The target is antibiotic biosynthesis monooxygenase from Burkholderiaceae.

Target sequence: MKDRFAAVVHLKIKPEKLDRIKALLSDVGDAMSAEKEFVHAWVHHSKDDPTSLVIYEAWSCDIDYFMENLFSKPYRKTYEAEIASALREERNIEVLDYVQSYPGRRES

Starting antibody Fv, with heavy and light chains each numbered sequentially: VH: EVQLVESGAEVKKPGSSVKVSCKASGYSFNDYAIHWVRQAPGQGLEWMGGIVPLFNYPYYAQKFQGRVTITADESTSTAYMELSSLRSEDTAVYYCAREASFFTPPLDVWGQGTTVTVSS VL: QSALTQPASVSGSLGQSVTISCTGTSSEVGNLKYVSWYQQHPGKAPNLMIYEDERASGVSNRFSGSKSGNTASLTISGLQAEDEADYYCSSRLSFSRSVFGGGTKLTVL

A model of the two together, with the target as the first chain:
Amino acid sequence: MKDRFAAVVHLKIKPEKLDRIKALLSDVGDAMSAEKEFVHAWVHHSKDDPTSLVIYEAWSCDIDYFMENLFSKPYRKTYEAEIASALREERNIEVLDYVQSYPGRRES
Amino acid sequence: EVQLVESGAEVKKPGSSVKVSCKASGYSFNDYAIHWVRQAPGQGLEWMGGIVPLFNYPYYAQKFQGRVTITADESTSTAYMELSSLRSEDTAVYYCAREASFFTPPLDVWGQGTTVTVSS
Amino acid sequence: QSALTQPASVSGSLGQSVTISCTGTSSEVGNLKYVSWYQQHPGKAPNLMIYEDERASGVSNRFSGSKSGNTASLTISGLQAEDEADYYCSSRLSFSRSVFGGGTKLTVL
């Protein structure tokens, strides 16, 4: 039985790198969405600062499985190689344990 | 210049604990795993475990599971390895080393090593 | 006992070539993956020489690495006195597990 987890990522991006990083995130997001363990991800920016991105991502596997099988996928390589130099501050990731969910009421 | 600088030598009694620090500089600390490798006198290299600081995610060799704790402090760019319940066979030089790049297994930068002597 | 087996020692004369082997010895290893080679002089930290078949930055082209099946090899050509050291192979068995070979002492005669 698989556990689940989520992560919140804060990226404070140098203004001149924003378009490049958003393109790389799009590539990673497209590839990630094909993984069977991927639930969803939401990418937002701070209302007052478009260069400060907040990413929430949810996985239907535990963190051990993610680190062992998904973290090192080749499609993350370019993003991971470029992200550190594109940031105003070191990025921060908060790994979250699942407690409970409240899905919205939608048609199918 | 990428550097890892470890804390000084330690002399410990059996049954006690030791905590070795590894101060990183010259690169984005959170983005590279730090591994710990020890070497007993006249012996080979023995992998102990590592940590991915970005995720605060440590992992350990089975032999050391339950006795070793690896941590990272992002604010000081420092990794730590704490080994508990020390025995004489834990006498060794303890190295920290960094992965060459994100997702790349080889350890390209090494600390100078910390000598830990456990004497009864 | 390490899951990677290396000869305890090898020797060669100045100018000769030597090869150091590294063989996976148990079912837990399977085929060797992500093999690295480290050089260690007495009293010093290990130094990365080779990752798979690629030399680390600044490493002489006298050093080369290869792998076939369950055996990796480090070849040192044109032996020089400073090549006298201990050499370790390492394999990354999974994201969360690595292993070193027992080490090989190279003596330059």
């Amino acid at each position: 039985m698989k556990d689940r987890f989520a992560a919140v990522v804060h990226l404070k991006i140098k203004p001149e790198k924003l378009d490049r990083i958003k393109a790389l995130l799009s590539d990673v997001g497209d590839a990630m969405s094909a993984e069977k363990e991927f639930v969803h991800a939401w990418v937002h920016h701070s209302k007052d600062d478009p260069t400060s991105l907040v990413i929430y991502e949810a996985w239907s596997c535990d963190i051990d499985y993610f680190m062992e099988n998904l973290f090192s996928k080749p499609y993350r390589k370019t993003y991971e190689a470029e992200i550190a130099s594109a940031l105003r501050e070191e990025r921060n990731i908060e790994v979250l344990d699942y407690v409970q969910s409240y899905p919205g009421r939608r048609e199918s | 210049e990428v550097q890892l600088v470890e804390s000084g030598a330690e002399v410990k009694k059996p049954g006690s604990s030791v905590k070795v620090s590894c101060k990183a500089s010259g690169y984005s600390f959170n983005d590279y795993a730090i591994h710990w490798v020890r070497q007993a006198p006249g012996q080979g290299l023995e992998w102990m475990g590592g940590i991915v600081p970005l995720f605060n995610y440590p992992y350990y060799a089975q032999k050391f599971q339950g006795r070793v704790t690896i941590t990272a402090d992002e604010s000081t760019s420092t990794a730590y390895m704490e080994l508990s319940s020390l025995r004489s066979e834990d006498t060794a030089v303890y190295y920290c080393a960094r992965e060459a790049s994100f997702f790349t297994p080889p350890l390209d930068v090494w600390g100078q090593g910390t000598t830990v002597t456990v004497s009864s | 006992q390490s899951a990677l087996t290396q000869p305890a020692s090898v020797s060669g004369s100045l100018g000769q070539s030597v090869t150091i082997s590294c063989t996976g010895t148990s079912s837990e290893v399977g085929n060797l993956k992500y093999v690295s080679w480290y050089q260690q002089h007495p009293g010093k930290a290990p130094n990365l020489m080779i990752y798979e078949d690629e030399r680390a930055s600044g490493v002489s082209n006298r050093f080369s690495g290869s792998k076939s099946g369950n055996t990796a090899s480090l070849t040192i050509s044109g032996l020089q006195a400073e090549d006298e050291a201990d050499y370790y192979c390492s394999s990354r068995l999974s994201f969360s597990r690595s292993v070193f070979g027992g080490g090989t002492k190279l003596t330059v005669l």

Nothing here comes from a binding experiment; every structure and outcome is a prediction.

The first mutant combines heavy V to I at position 52 with light S to G at position 96. Heavy V52, in CDR-H2, rests against target M67, while light S96, in CDR-L3, hydrogen bonds to target E68 through both backbone and side chain. Predicted affinity is far lower than for the starting design, which remains the baseline. No reliable pose emerges. Isoleucine may crowd M67, or glycine may cost a hydrogen bond and loosen the loop.

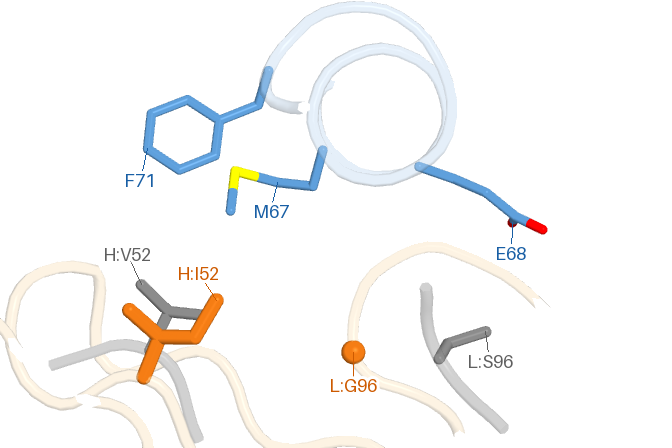
Heavy V to I at position 52 and light S to G at position 96, old side chains gray and new ones orange, with target M67, E68 and F71 in blue. Each close-up shows one of several predicted models, with close polar atoms joined by dashes; the text follows the consensus of the predictions, so the two can differ.

Next come heavy S to N at position 28 and F to T at position 55. S28, in CDR-H1, only grazes target A84 and E90, whereas F55, in CDR-H2, nestles among target F66, M67, F71 and I93. The pair gives much lower predicted affinity and no trustworthy complex. Taking a large ring out of that hydrophobic patch is the likelier cause, though neither replacement is tested alone.

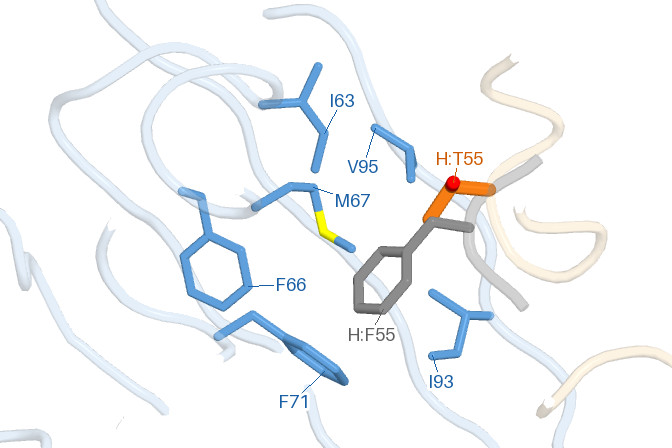
Heavy F to T at position 55, with target I63, F66, M67, F71, I93 and V95.

Heavy L to M at position 54 changes a CDR-H2 residue lying against target R91 and I93. Predicted affinity is far lower, and the binder cannot be placed with confidence. Both side chains are hydrophobic, so this spot probably depends on leucine's particular shape.

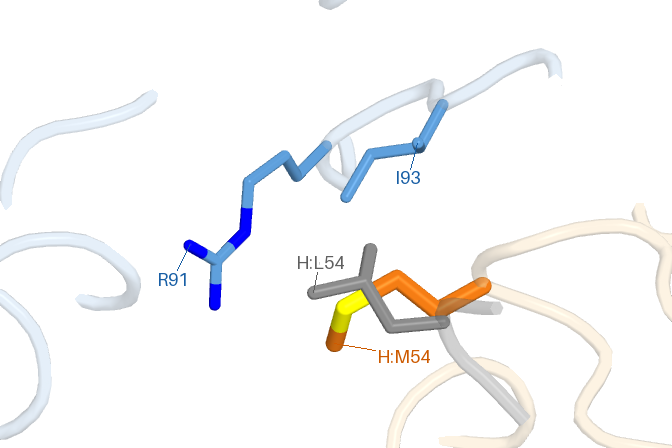
Heavy L to M at position 54, beside target R91 and I93.

Another mutant has heavy Y to L at position 57 and light S to K at position 94. Heavy Y57 covers target I63, D64 and M67 and hydrogen bonds to D64; light S94 hydrogen bonds to target E68. The result is much lower predicted affinity, with no dependable pose. Leucine lacks tyrosine's ring and hydroxyl, and lysine may be too long for serine's place despite a charge that complements E68.

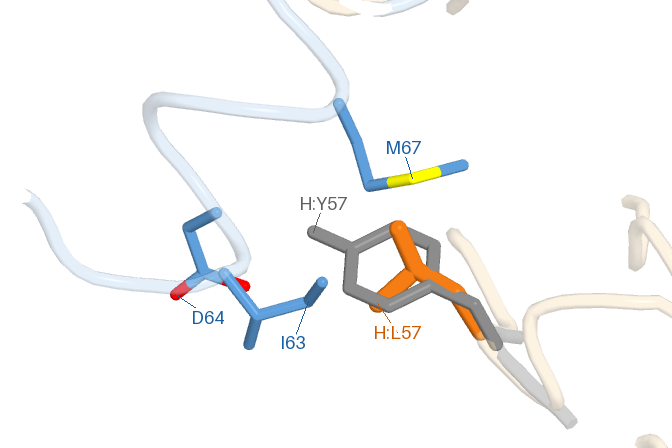
Heavy Y to L at position 57, laid onto the earlier design's pose, with target I63, D64 and M67.

Heavy N to H at position 30 is paired with heavy L to I at position 54. N30 contacts target E90 and hydrogen bonds to the backbone of target R91, while L54 touches R91 and I93. Predicted affinity comes out far lower, leaving the binding geometry uncertain. Histidine may miss the backbone bond, or isoleucine's earlier branch may fit poorly.

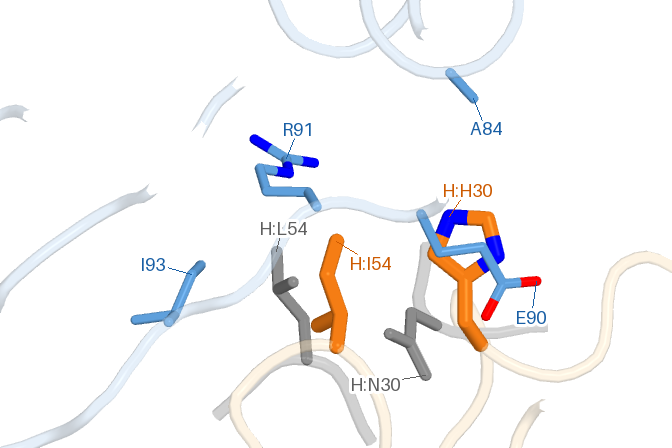
Heavy N to H at position 30 and L to I at position 54, with target A84, E90, R91 and I93.

Heavy N to Y at position 30 comes with light S to K at position 94, replacing the hydrogen-bond partners of the target's R91 backbone and E68, respectively. Here too predicted affinity is much lower and no convincing pose forms. Both rings tried at heavy 30 may be too bulky, but each arrives with a second replacement that could explain the loss.

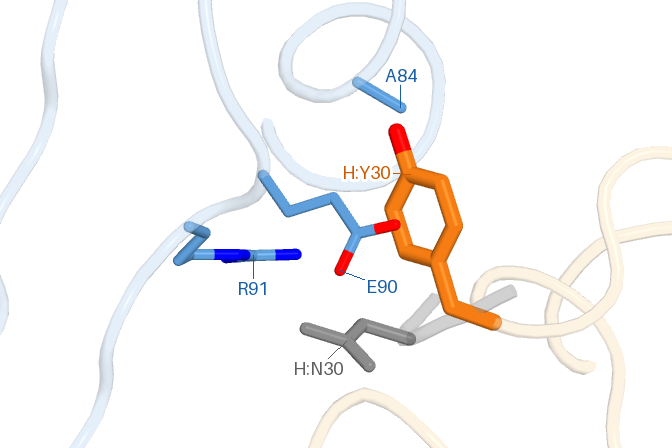
Heavy N to Y at position 30, near target A84, E90 and R91.

Light F to Y at position 95 adds a hydroxyl to a CDR-L3 ring that sits against target M67, E68 and F71. That alone makes predicted affinity far lower. There is no reliable structure to inspect, but the hydroxyl plausibly lacks room or is buried without a partner.

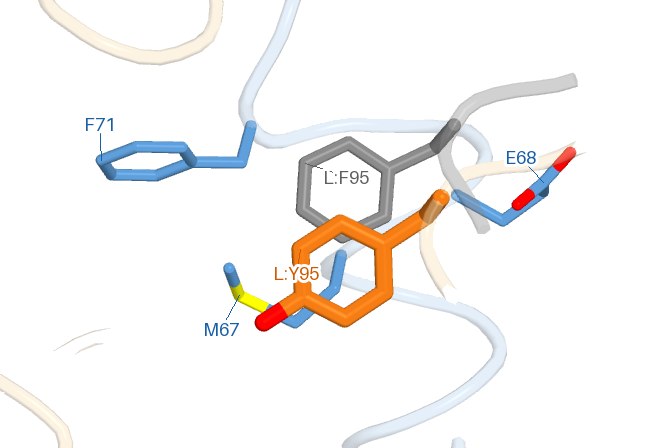
Light F to Y at position 95, with target M67, E68 and F71.

In CDR-H3, heavy F to Q at position 102 replaces a ring that leans on target F71 and E80. This mutant has lower predicted affinity. Glutamine only brushes those residues. Light F95 also loses target F71, and hydrogen bonds disappear between the heavy F29 backbone and target E90 and between the light S96 side chain and target E68, although heavy F55 gains target V95. The ring probably helps seat the surrounding loops.

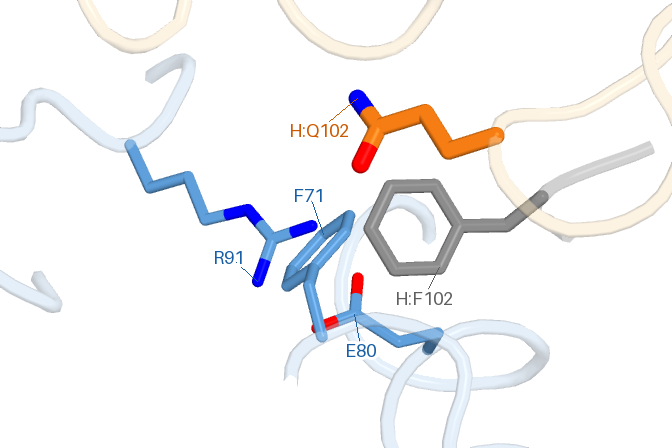
Heavy F to Q at position 102, with target F71, E80 and R91.

Heavy D to E at position 31 accompanies heavy F to M at position 102. D31 forms a salt bridge with target R91, and F102 touches target F71 and E80. Predicted affinity is essentially unchanged, so the starting design is still the baseline. Heavy E31 keeps the bridge and adds packing against target A84 and R91, but approaches the like-charged E80. Heavy M102 retains only F71, and heavy V52 loses target M67. Gains and losses may cancel.

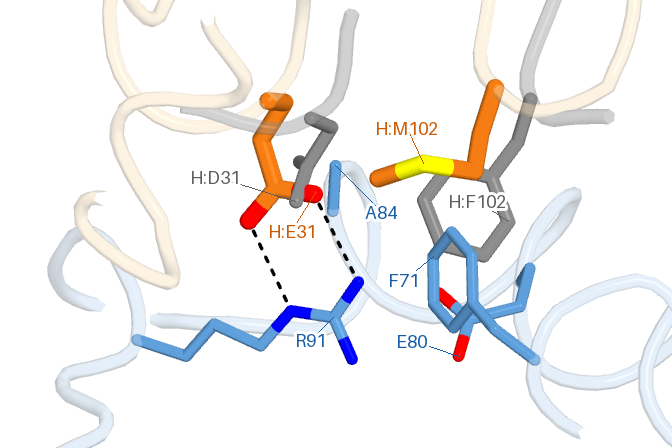
Heavy F to M at position 102 and D to E at position 31, with target F71, E80, A84 and R91.

Heavy F to Y at position 55 adds a hydroxyl to the ring among target F66, M67, F71 and I93. Predicted affinity is higher, and this mutant becomes the baseline. Tyrosine touches the same residues, so the contacts do not explain the gain. It does preserve the aromatic packing that threonine could not supply.

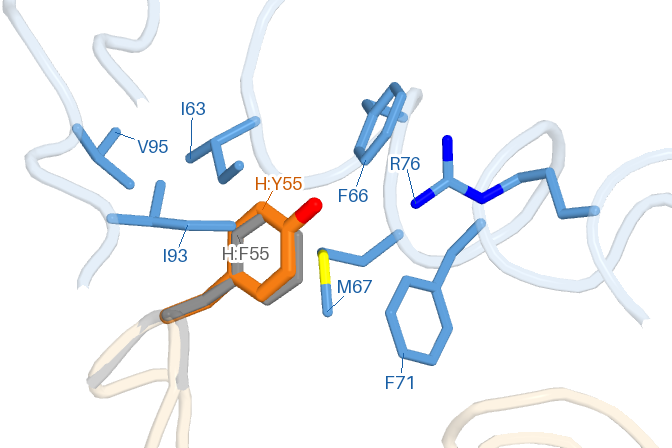
Heavy F to Y at position 55, with target I63, F66, M67, F71, R76, I93 and V95.

On that background come heavy Y to N at position 57 and light F to R at position 95. The tyrosine contacts target I63, D64 and M67, and the phenylalanine contacts target M67, E68 and F71. Predicted affinity ends up far lower, without a credible pose. Swapping two rings around M67 for polar side chains likely strips away its hydrophobic cover.

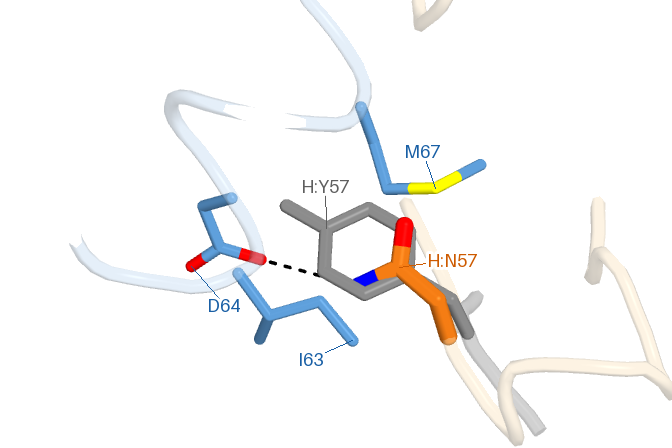
Heavy Y to N at position 57, beside target I63, D64 and M67.

The next mutant carries heavy S to T at position 28 and light R to N at position 97. In the current baseline, heavy S28 hydrogen bonds to target E90, and light R97 has no persistent target contact. Predicted affinity stays about level, and neither replacement is kept. Heavy T28 packs against target A84 and E90, but the hydrogen bonds to E90 from this position and the heavy F29 backbone are gone, suggesting an even trade.

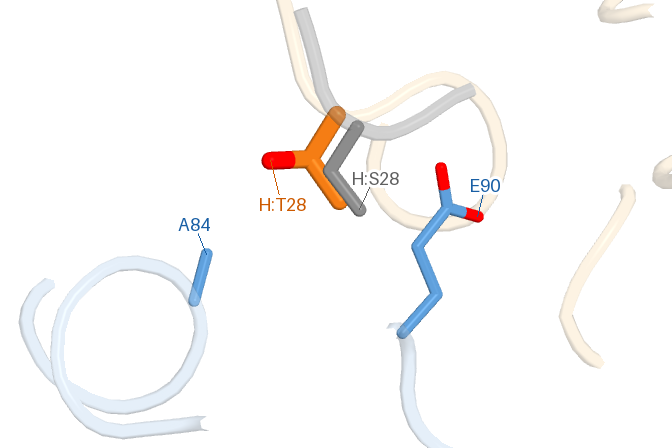
Heavy S to T at position 28, with target A84 and E90.

Heavy A to P at position 33, in CDR-H1, and heavy E to Q at position 99, in CDR-H3, change residues that do not consistently touch the target. Together they give higher predicted affinity, and both join the baseline. The new residues make no steady contact either, so the interface offers no direct explanation. Proline might stiffen its loop, or removing a charge might favor the bound shape of CDR-H3.

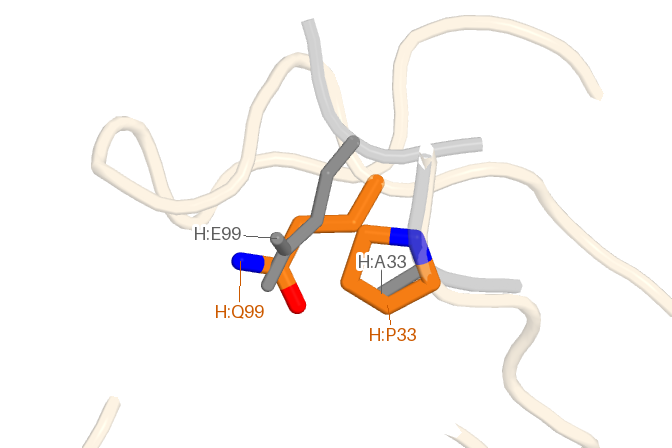
Heavy A to P at position 33 and E to Q at position 99, with no target residue near enough to draw.

Heavy Y to H at position 32 and light K to E at position 33, in CDR-H1 and CDR-L1, also alter residues without a lasting target contact. Predicted affinity is higher again, and both are carried forward. Neither new residue engages the target, though target E68 regains a hydrogen bond from light S94 and loses the one from the light S96 backbone. An indirect effect on loop shape or charge is possible, but cannot be assigned to either replacement.

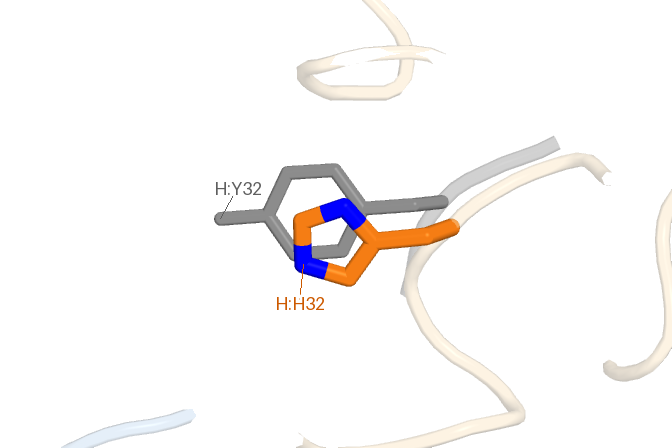
Heavy Y to H at position 32, with no target residue near enough to draw.

Heavy F to W at position 102 enlarges the ring against target F71 and E80. Compared with the baseline, predicted affinity is lower. Tryptophan keeps both contacts and adds a hydrogen bond to E80, while light S94 loses its bond to target E68. The extra bulk may shift neighboring loops at a cost the new bond does not repay.

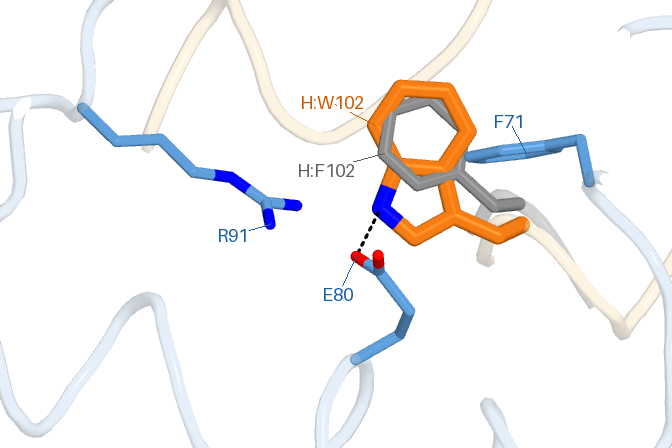
Heavy F to W at position 102, with target F71, E80 and R91.

Heavy L to D at position 54 is combined with heavy Y to R at position 55. L54 lies against target R91 and I93, and Y55 now contacts target F66, M67, F71, I93 and V95. Much lower predicted affinity follows, with no reliable placement of the binder. Aspartate could in principle pair with R91, but burying charges on this largely nonpolar surface is probably too costly.

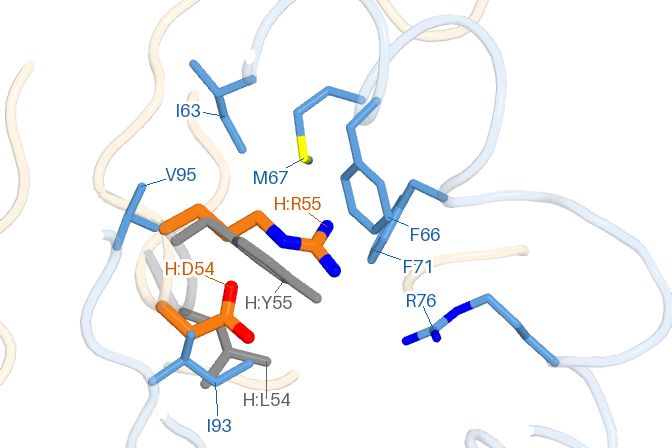
Heavy Y to R at position 55 and L to D at position 54, laid onto the earlier design's pose, with target I63, F66, M67, F71, R76, I93 and V95.

The best design overall carries heavy H32, P33, Y55 and Q99 plus light E33, and its predicted affinity is far higher than at the start.

Final sequence: VH: EVQLVESGAEVKKPGSSVKVSCKASGYSFNDHPIHWVRQAPGQGLEWMGGIVPLYNYPYYAQKFQGRVTITADESTSTAYMELSSLRSEDTAVYYCARQASFFTPPLDVWGQGTTVTVSS VL: QSALTQPASVSGSLGQSVTISCTGTSSEVGNLEYVSWYQQHPGKAPNLMIYEDERASGVSNRFSGSKSGNTASLTISGLQAEDEADYYCSSRLSFSRSVFGGGTKLTVL

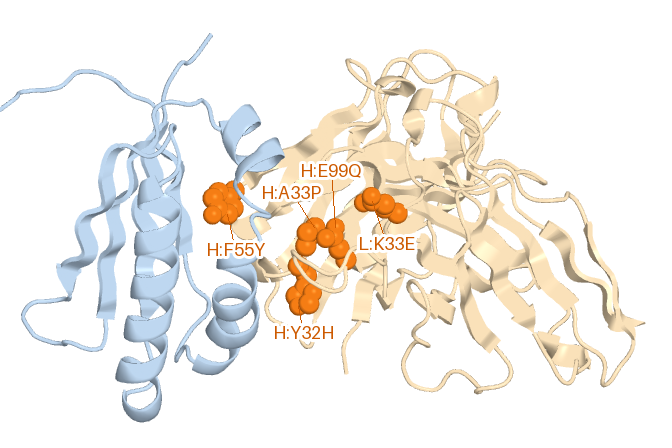
The whole final complex, target pale blue and binder pale orange, with side chains that differ from the start as orange spheres.

For this target, the predictions favor closely fitted hydrophobic side chains around target M67, F71 and I93. That means tyrosine at heavy 55, leucine at heavy 54 and phenylalanine at light 95, supported by heavy V52 and by heavy Y57, which also hydrogen bonds to target D64. At heavy 102, phenylalanine is favored over glutamine and tryptophan, while methionine is tolerated alongside heavy E31. Heavy F103, never varied, covers target S72, R76, K77 and E80.

Around that core, the modelled interface uses short polar side chains: heavy S28 and N30 at target E90 and the R91 backbone, heavy D31 for the R91 salt bridge, and light S94 and S96 at target E68. Loop positions without direct contacts are worth exploring, since paired replacements there raise predicted affinity. The predictions argue against putting charged or small polar residues in the core, and against assuming that a conservative replacement is safe: the same added hydroxyl is favored at heavy 55 and strongly disfavored at light 95.